# Reshaping a minibinder against the acetylase RimI

The target was RimI from Sphingomonadales, an acetylase of ribosomal protein S18. Its binding site spanned helices and neighbouring loops, offering a mixture of nonpolar, polar and charged side chains to a 76-residue minibinder.

Target sequence: MSEDIIIRPLARCDLPAALTIQSEVYPSFLVEPPDAFASRLGVSPQFCLAAVLDGELAGYLLAHGWPRQSPPPVGAILSPSARNEVLLIHDLAVGANGRGLDLGRRLVNRAFELAAQQKLDRAELIAVEGAAAYWRSLGFAAAEISAELEAKVAAYGSQACWMTQTIPSPAID

Starting binder: GEYKITVFPFEDENGDDYYLIFVYDVDDPKSYEILGADEDEAIKTKEEAAEAVKELLKEYPDAEINLYNIENLDLR

Backbone model:
């Protein structure tokens, strides 16, 4: 089945639709306030992506360059970091109108392409609400972590799991 | 509930400033407004942002105002 899917940068005009999708996908304690959500566009706008289906936002990814093993608290308003050691994937959400079209994989693949161009070789995330199996299907693996990081991860829920993956290097010309 | 107004500066792809202004119920962040997201109603200067906040304060007079990376805003 062929779909008219566009992956592009998330724009400020997408924010209302993206916030609606966030509310549909995440439990309330993980829903970012609108200013915290938007702050990520200011950190690494190139890694904030929209999946658009037939002119409507169908999913999004929020990611940014970040220090290793330093997930921000839920609801934090972020500022750019001088230390971009990894690609931190904060949010991946696919709305009902985008289900069954592999949009999550498309969004992550595009983010990895962009991150590789900027010489990032690792991605980190917190898999929430039992999503670890989904992230494993995309190549992420659970990692052993310090007690300090474990406490930060636990703030994302009792099933939250720290996962990482190698970002492939681009072909050398 | 308790309302919060945040004024947040950004740069567009040309390096030009714009502002987003958020107002939401702290106890129910799904109840929100965003000003400046539409290109037709873009907020491009601190003066324009101040005018938008003054209008919001008519509706949300007790809102907590947070200025992100902005020293001050003239709300007289």
């Amino acid at each position: 089945m062929s779909e008219d899917i566009i992956i592009r940068p998330l724009a400020r005009c997408d924010l209302p639709a993206a916030l609606t999708i966030q509310s549909e996908v995440y439990p309330s304690f993980l829903v970012e306030p609108p200013d915290a959500f938007a702050s990520r566009l200011g950190v690494s706008p190139q890694f904030c992506l929209a999946a658009v289906l037939d002119g409507e936002l169908a999913g999004y990814l929020l990611a940014h360059g970040w220090p290793r093993q330093s997930p921000p608290p839920v609801g934090a308003i972020l500022s750019p970091s001088a230390r971009n050691e990894v690609l931190l994937i904060h949010d991946l959400a696919v709305g009902a109108n985008g289900r069954g079209l592999d949009l999550g994989r498309r969004l992550v693949n595009r983010a990895f392409e962009l991150a590789a161009q900027q010489k990032l070789d690792r991605a980190e995330l917190i898999a929430v609400e039992g999503a670890a199996a989904y992230w494993r299907s995309l190549g992420f693996a659970a990692a052993e972590i310090s007690a300090e990081l474990e406490a930060k991860v636990a703030a994302y829920g009792s099933q939250a799991c720290w996962m990482t993956q190698t970002i492939p290097s681009p072909a050398i010309d | 509930g308790e309302y919060k107004i945040t004024v947040f500066p950004f740069e567009d792809e040309n390096g030009d400033d714009y502002y987003l202004i958020f107002v939401y119920d702290v106890d129910d962040p799904k109840s929100y407004e965003i000003l400046g997201a539409d290109e037709d109603e873009a907020i491009k200067t601190k003066e324009e942002a101040a005018e938008a906040v003054k209008e919001l304060l008519k509706e949300y007079p007790d809102a907590e105002i947070n200025l992100y990376n902005i020293e001050n805003l003239d709300l007289r």

All structures were predicted, and every verdict on binding was computed from them rather than measured. Each trial altered the baseline, the best design up to that point.

## Trial 1

The change was A to G at binder position 37, a loop residue that grazed target R12 and C13. It appeared detrimental to predicted binding and was dropped. Glycine kept only the same marginal contacts, so losing the methyl group may have cost a little packing or loosened the loop.

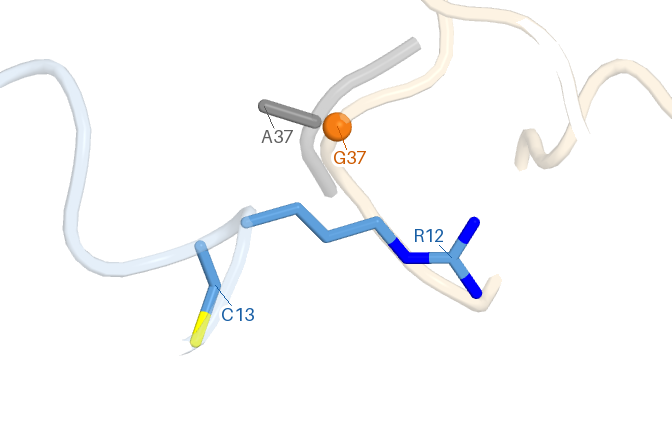
A to G at position 37 near target R12 and C13, with the old side chain gray, the new one orange and target residues blue. Here and below, any dashes link polar atoms that lie close in one sampled model; the text counts only contacts that most of the models share.

## Trial 2

The change was P to V at position 29, where the loop proline rested on target P33. Predicted binding moved upward, and V29 entered the baseline. Valine kept P33 and also reached target V31, probably covering more of this nonpolar patch.

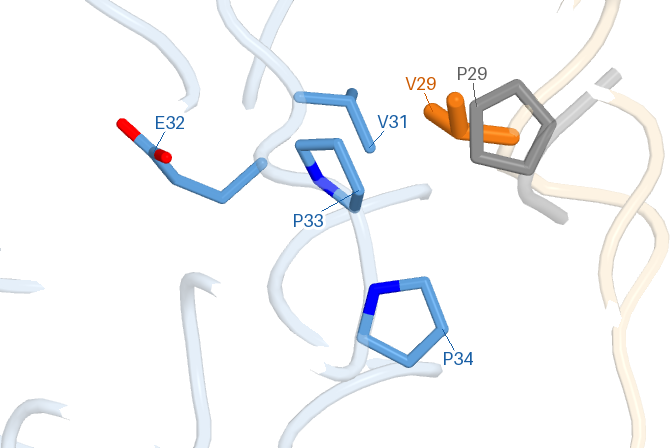
P to V at position 29, beside target V31, E32, P33 and P34.

## Trial 3

Three changes came together: K to T at position 4, F to R at position 22 and A to Q at position 37. On the first strand, K4 had formed a salt bridge with target D35. On the second, F22 had lain against target P34, D35 and A38, while A37 had skimmed R12 and C13.

According to the prediction, the variant bound far worse than the baseline, and it was discarded. No reliable bound arrangement emerged. Putting a charge into the F22 packing site was a plausible cause, but the changes could not be separated.

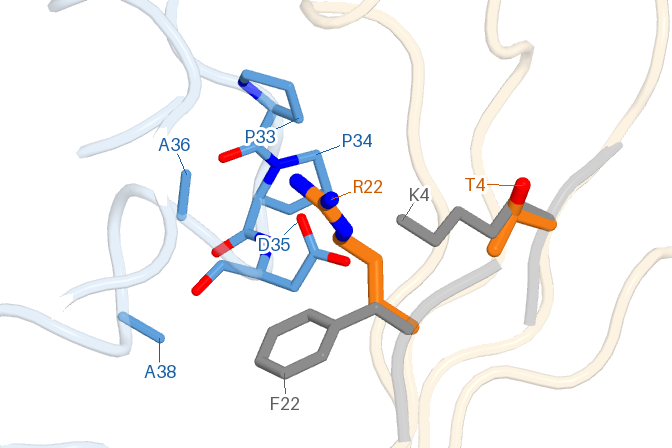
F to R at position 22 and K to T at position 4, overlaid on the baseline pose near target P34, D35 and A38.

## Trial 4

The change was A to V at position 37, where alanine had hardly met target R12 and C13. It strengthened modelled binding and was kept. Valine settled against target C13 and P16, suggesting that its branched side chain filled space that alanine had left open.

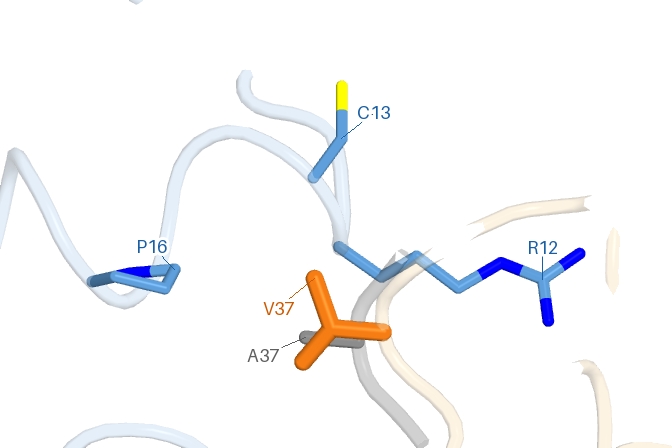
A to V at position 37, with target R12, C13 and P16.

## Trial 5

The change was V to I at position 37, replacing the valine that touched target C13 and P16. It appeared inconsequential for predicted binding, so V37 stayed. Isoleucine additionally reached target R12, but valine apparently already supplied the useful bulk.

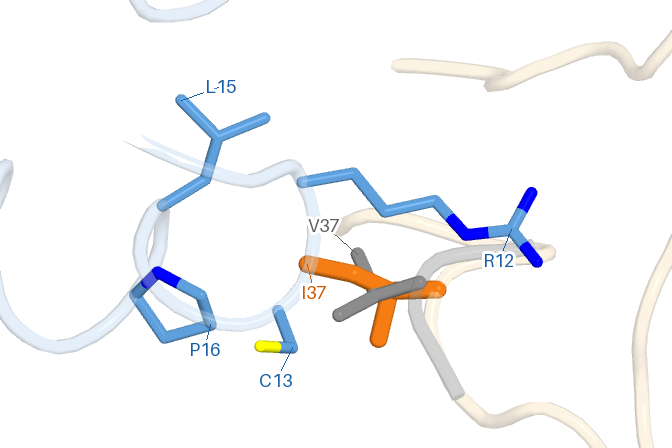
V to I at position 37, with target R12, C13, L15 and P16.

## Trial 6

The change was Y to A at position 32, a third-strand residue lying against target L19 and P34. Computed binding fell sharply, and Y32 was retained. Alanine touched only P34. Binder I34 picked up contacts with target L15, P16 and L19, but these evidently could not replace a broad ring spanning two nonpolar residues.

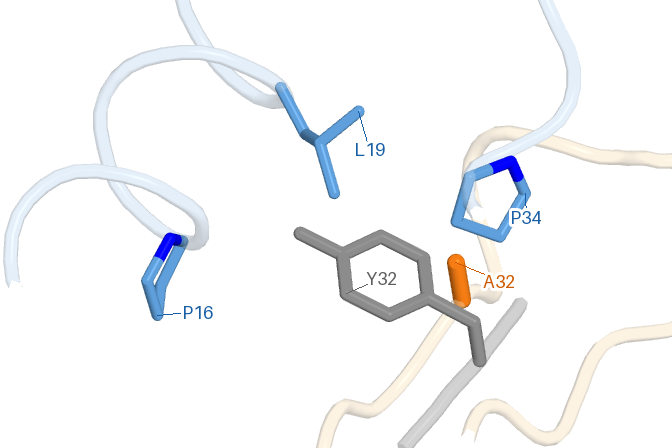
Y to A at position 32, near target P16, L19 and P34.

## Trial 7

The change was F to K at position 10, where the first-strand ring covered target A38, L41 and G42. The variant was predicted to bind far worse than the baseline and was set aside. It could not be placed on the target with confidence. This helical patch offered no charged partner, so it probably suited a flat hydrophobic ring much better than lysine.

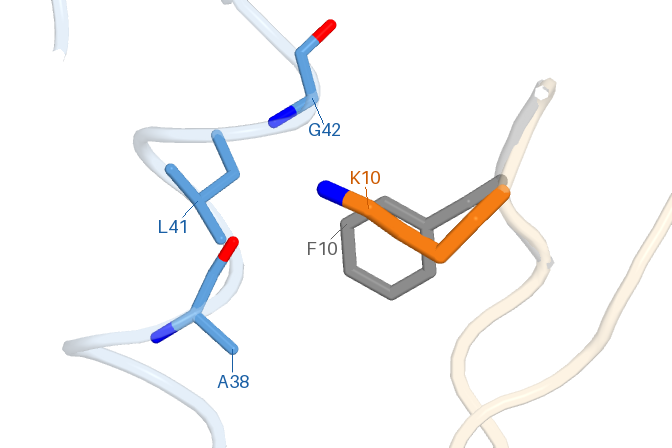
F to K at position 10, overlaid on the baseline pose beside target A38, L41 and G42.

## Trial 8

The changes were T to Y at position 6, F to M at position 22 and G to K at position 36. First-strand T6 had touched and hydrogen-bonded to target D35, F22 had covered P34, D35 and A38, and loop residue G36 had brushed R12.

Together they greatly weakened predicted binding, and none was kept. The modelled arrangement was uncertain. Tyrosine may have crowded D35, or lysine repelled R12, but no single cause was established.

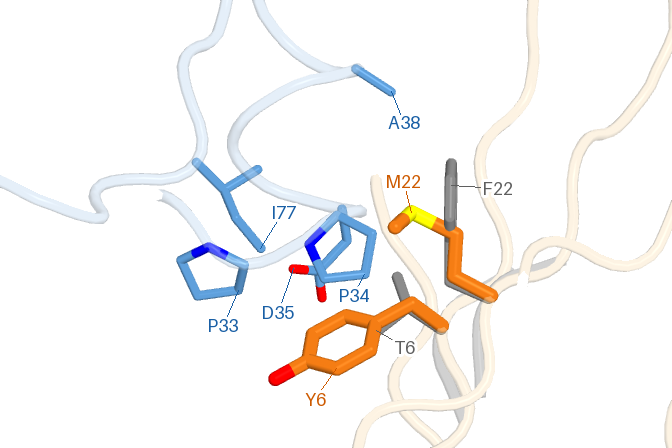
F to M at position 22 and T to Y at position 6, overlaid on the baseline pose near target P34, D35, A38 and I77.

## Trial 9

The change was Y to H at position 24. This second-strand tyrosine lay across target P33, P34 and D35 and hydrogen-bonded to D35. The change appeared highly detrimental to computed binding and was rejected. Histidine kept both prolines but lost all contact with D35, probably because it was too short to reach the carboxylate as tyrosine had.

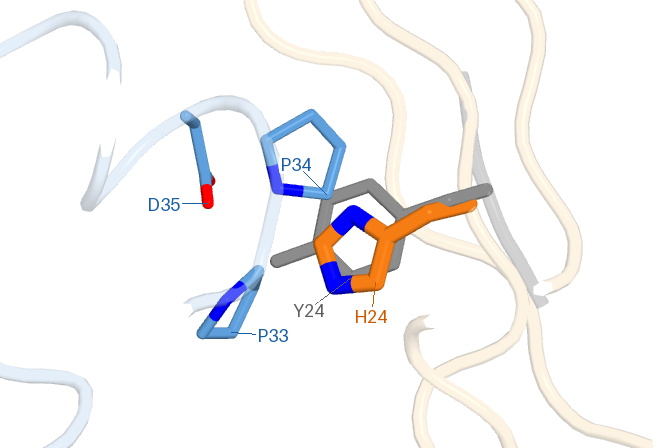
Y to H at position 24, against target P33, P34 and D35.

## Trial 10

The change was Y to H at position 68, on the fourth strand. Tyrosine had touched target I77 and hydrogen-bonded to S79 and to the backbone of L78 and S79. Predicted binding rose, and H68 joined the baseline. Histidine made only glancing contact with those residues, so the contacts did not explain the gain.

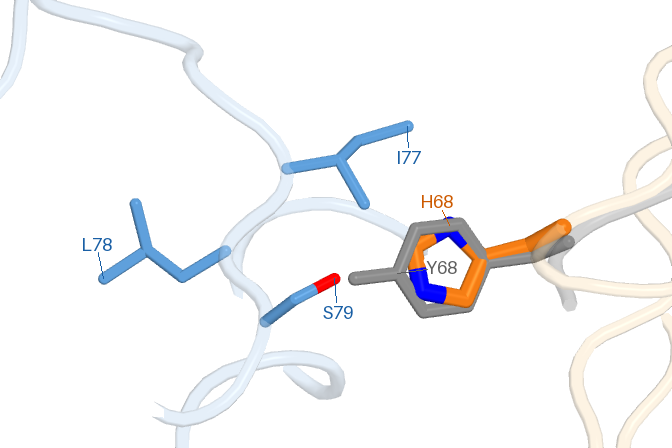
Y to H at position 68, beside target I77, L78 and S79.

## Trial 11

The change was T to N at position 6, where threonine sat against target D35 and hydrogen-bonded to it. According to the prediction, the variant bound far worse than the baseline, so T6 remained. Asparagine preserved both interactions, and binder F8 gained contact with D35, leaving the loss unexplained by contacts. Threonine's branched shape, which favors strands, may have mattered.

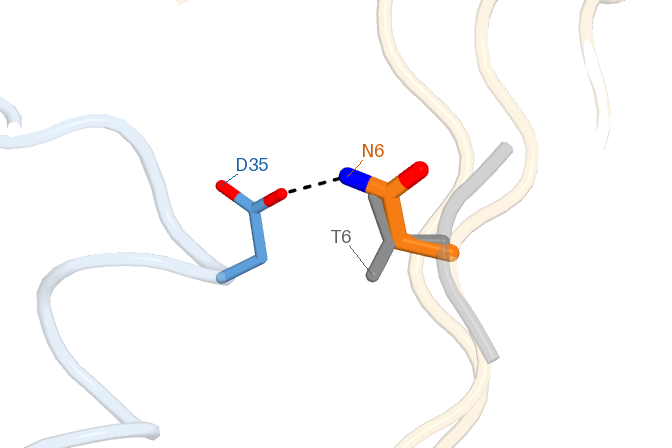
T to N at position 6, next to target D35.

## Trial 12

The changes were F to I at position 8, K to R at position 30 and R to N at position 76. First-strand F8 had touched target S39, loop residue K30 had touched S23, and terminal R76 had made no lasting contact.

The combination strengthened predicted binding, and all three were carried forward. I8 met target D35 as well as S39. R30 kept S23, added V31 and hydrogen-bonded to the backbone of target Y26, while N76 stayed clear of the interface. Elsewhere, binder F10 gained target S39, and binder H68 and N69 hydrogen-bonded to the L78 backbone and S79, respectively. The overall fit may have tightened, but no one change could be credited.

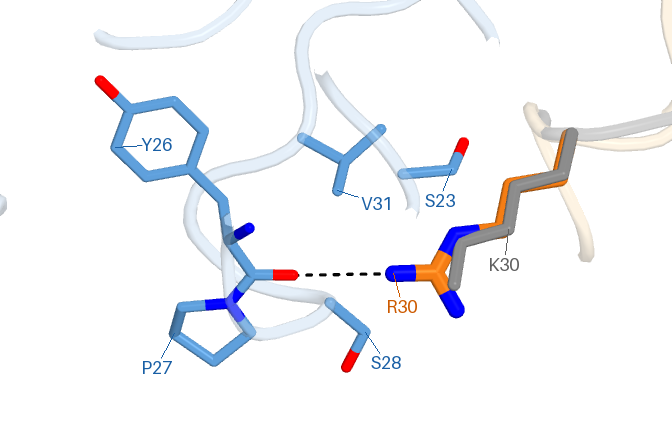
K to R at position 30, with target S23, Y26, P27, S28 and V31.

## Trial 13

The change was F to L at position 22, whose ring covered target P34, D35 and A38. It appeared to make little difference to modelled binding, and F22 stayed. Leucine touched the same residues, suggesting that nonpolar bulk sufficed without aromaticity. Among smaller shifts, binder K4 regained its salt bridge with target D35 and binder F10 lost target S39.

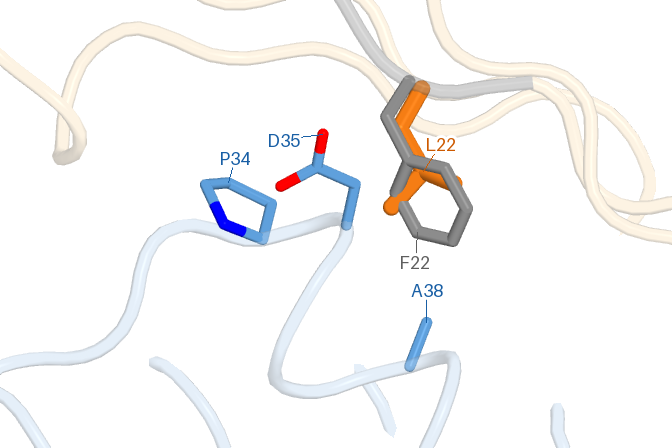
F to L at position 22, against target P34, D35 and A38.

## Trial 14

The change was Y to F at position 18, a second-strand residue leaning on target R12. Predicted binding held level, and the baseline stood. Phenylalanine kept that contact, so the hydroxyl seemed dispensable.

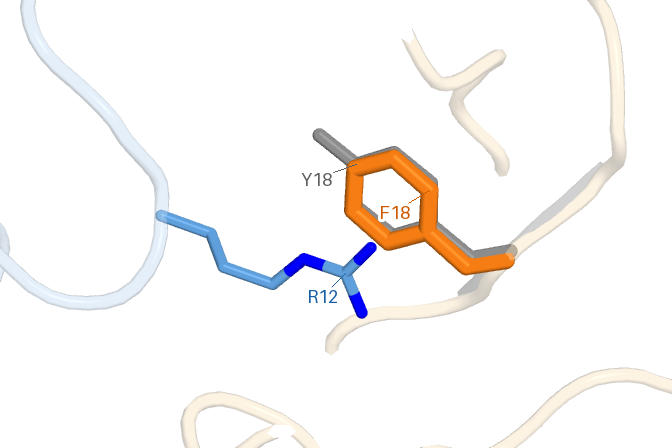
Y to F at position 18, beside target R12.

## Trial 15

The change was R to M at position 30, where arginine touched target S23 and V31 and hydrogen-bonded to the Y26 backbone. The variant was predicted to bind much like the baseline and was not adopted. Methionine lost V31 and the hydrogen bond but lay against target L19 and S23, while binder K4 bridged to target D35. These exchanges may have balanced out.

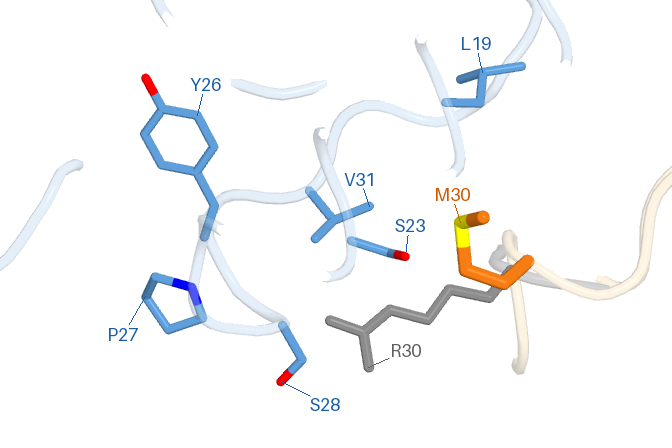
R to M at position 30, near target L19, S23, Y26 and V31.

## Trial 16

The change was R to T at position 30, again replacing the arginine that met target S23, V31 and Y26. It left computed binding essentially unchanged, and R30 remained. Threonine only brushed S23, implying that arginine's contacts contributed little.

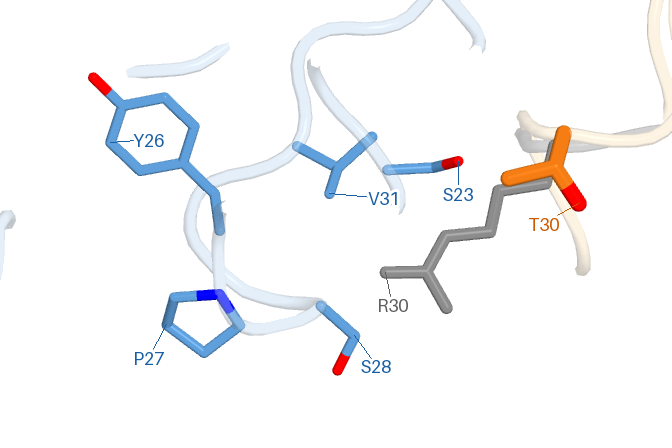
R to T at position 30, near target S23, Y26 and V31.

## Trial 17

The changes were Y to E at position 18, Y to H at position 24 and V to I at position 37. Y18 had touched target R12, Y24 had covered P33, P34 and D35 with a hydrogen bond to D35, and V37 had met C13.

The set appeared detrimental to predicted binding and was dropped. E18 formed a salt bridge with target R12, and I37 touched R12, C13 and P16, but H24 again lost D35. Binder F10 gained target R12 while losing S39 and G42. Trials 5 and 9 made H24 the likeliest cause, although the effect of E18 was never isolated.

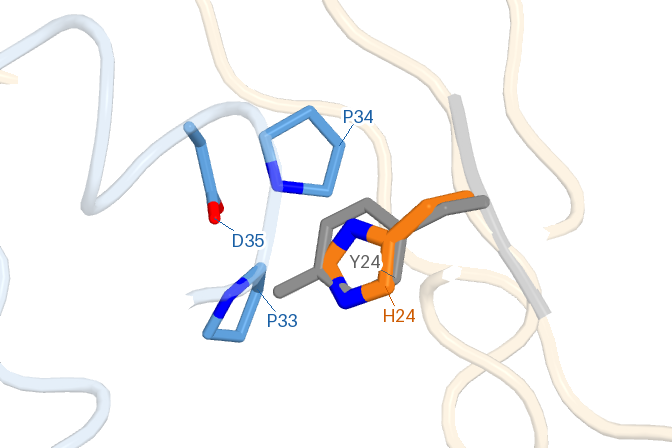
Y to H at position 24, with target P33, P34 and D35.

## Trial 18

The change was V to T at position 37, where valine rested on target C13. Predicted binding moved neither up nor down appreciably, so V37 stayed. Threonine touched target R12 instead. Since valine, isoleucine and threonine fared alike, branched shape probably mattered more than strict hydrophobicity.

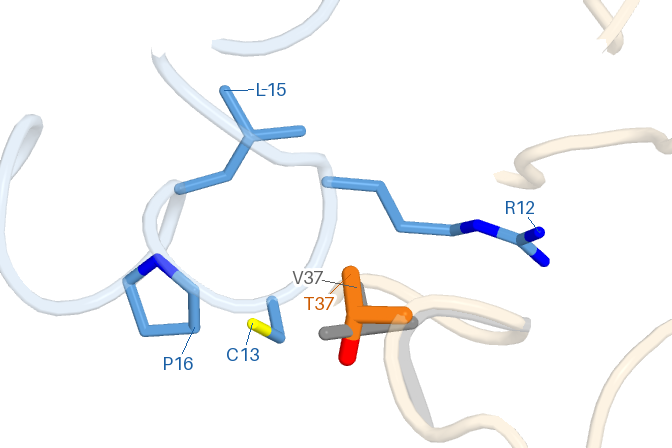
V to T at position 37, near target R12, C13, L15 and P16.

## What the target favored

The best design came from trial 12 and carried I8, V29, R30, V37, H68 and N76. Its interface was modelled with confidence, and it was predicted to bind far better than the starting design.

Final binder: GEYKITVIPFEDENGDDYYLIFVYDVDDVRSYEILGVDEDEAIKTKEEAAEAVKELLKEYPDAEINLHNIENLDLN

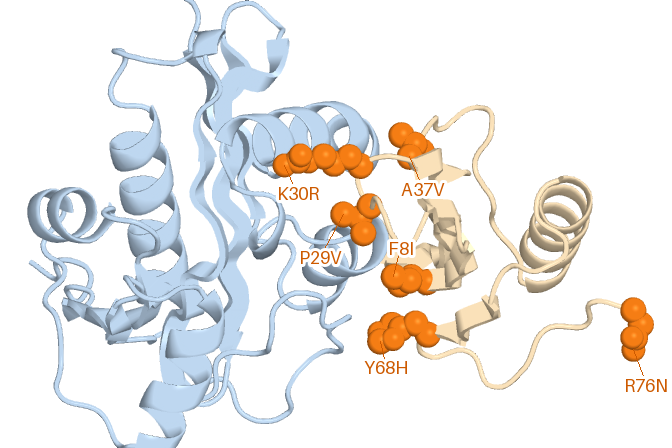
The final complex, with the target pale blue, the binder pale orange and side chains that differ from the start as orange spheres.

The predictions favored a binder strand surface built around target P33, P34 and D35 and the adjoining helices. Binder T6 and Y24 supplied hydrogen bonds to D35, Y32 spanned target L19 and P34, and F10 covered target A38, L41 and G42. Position 22 accepted either phenylalanine or leucine.

At the edges, the predictions favored valine at binder position 29 beside target P33, a branched side chain at position 37 near target R12 and C13, and histidine over tyrosine at position 68. Position 18 accepted either tyrosine or phenylalanine, and position 30 tolerated varied chemistry.

The changes to avoid were lysine at position 10, shortening Y24 or Y32, asparagine at position 6 and glycine at position 37. Extra contacts alone were an unreliable guide to predicted binding.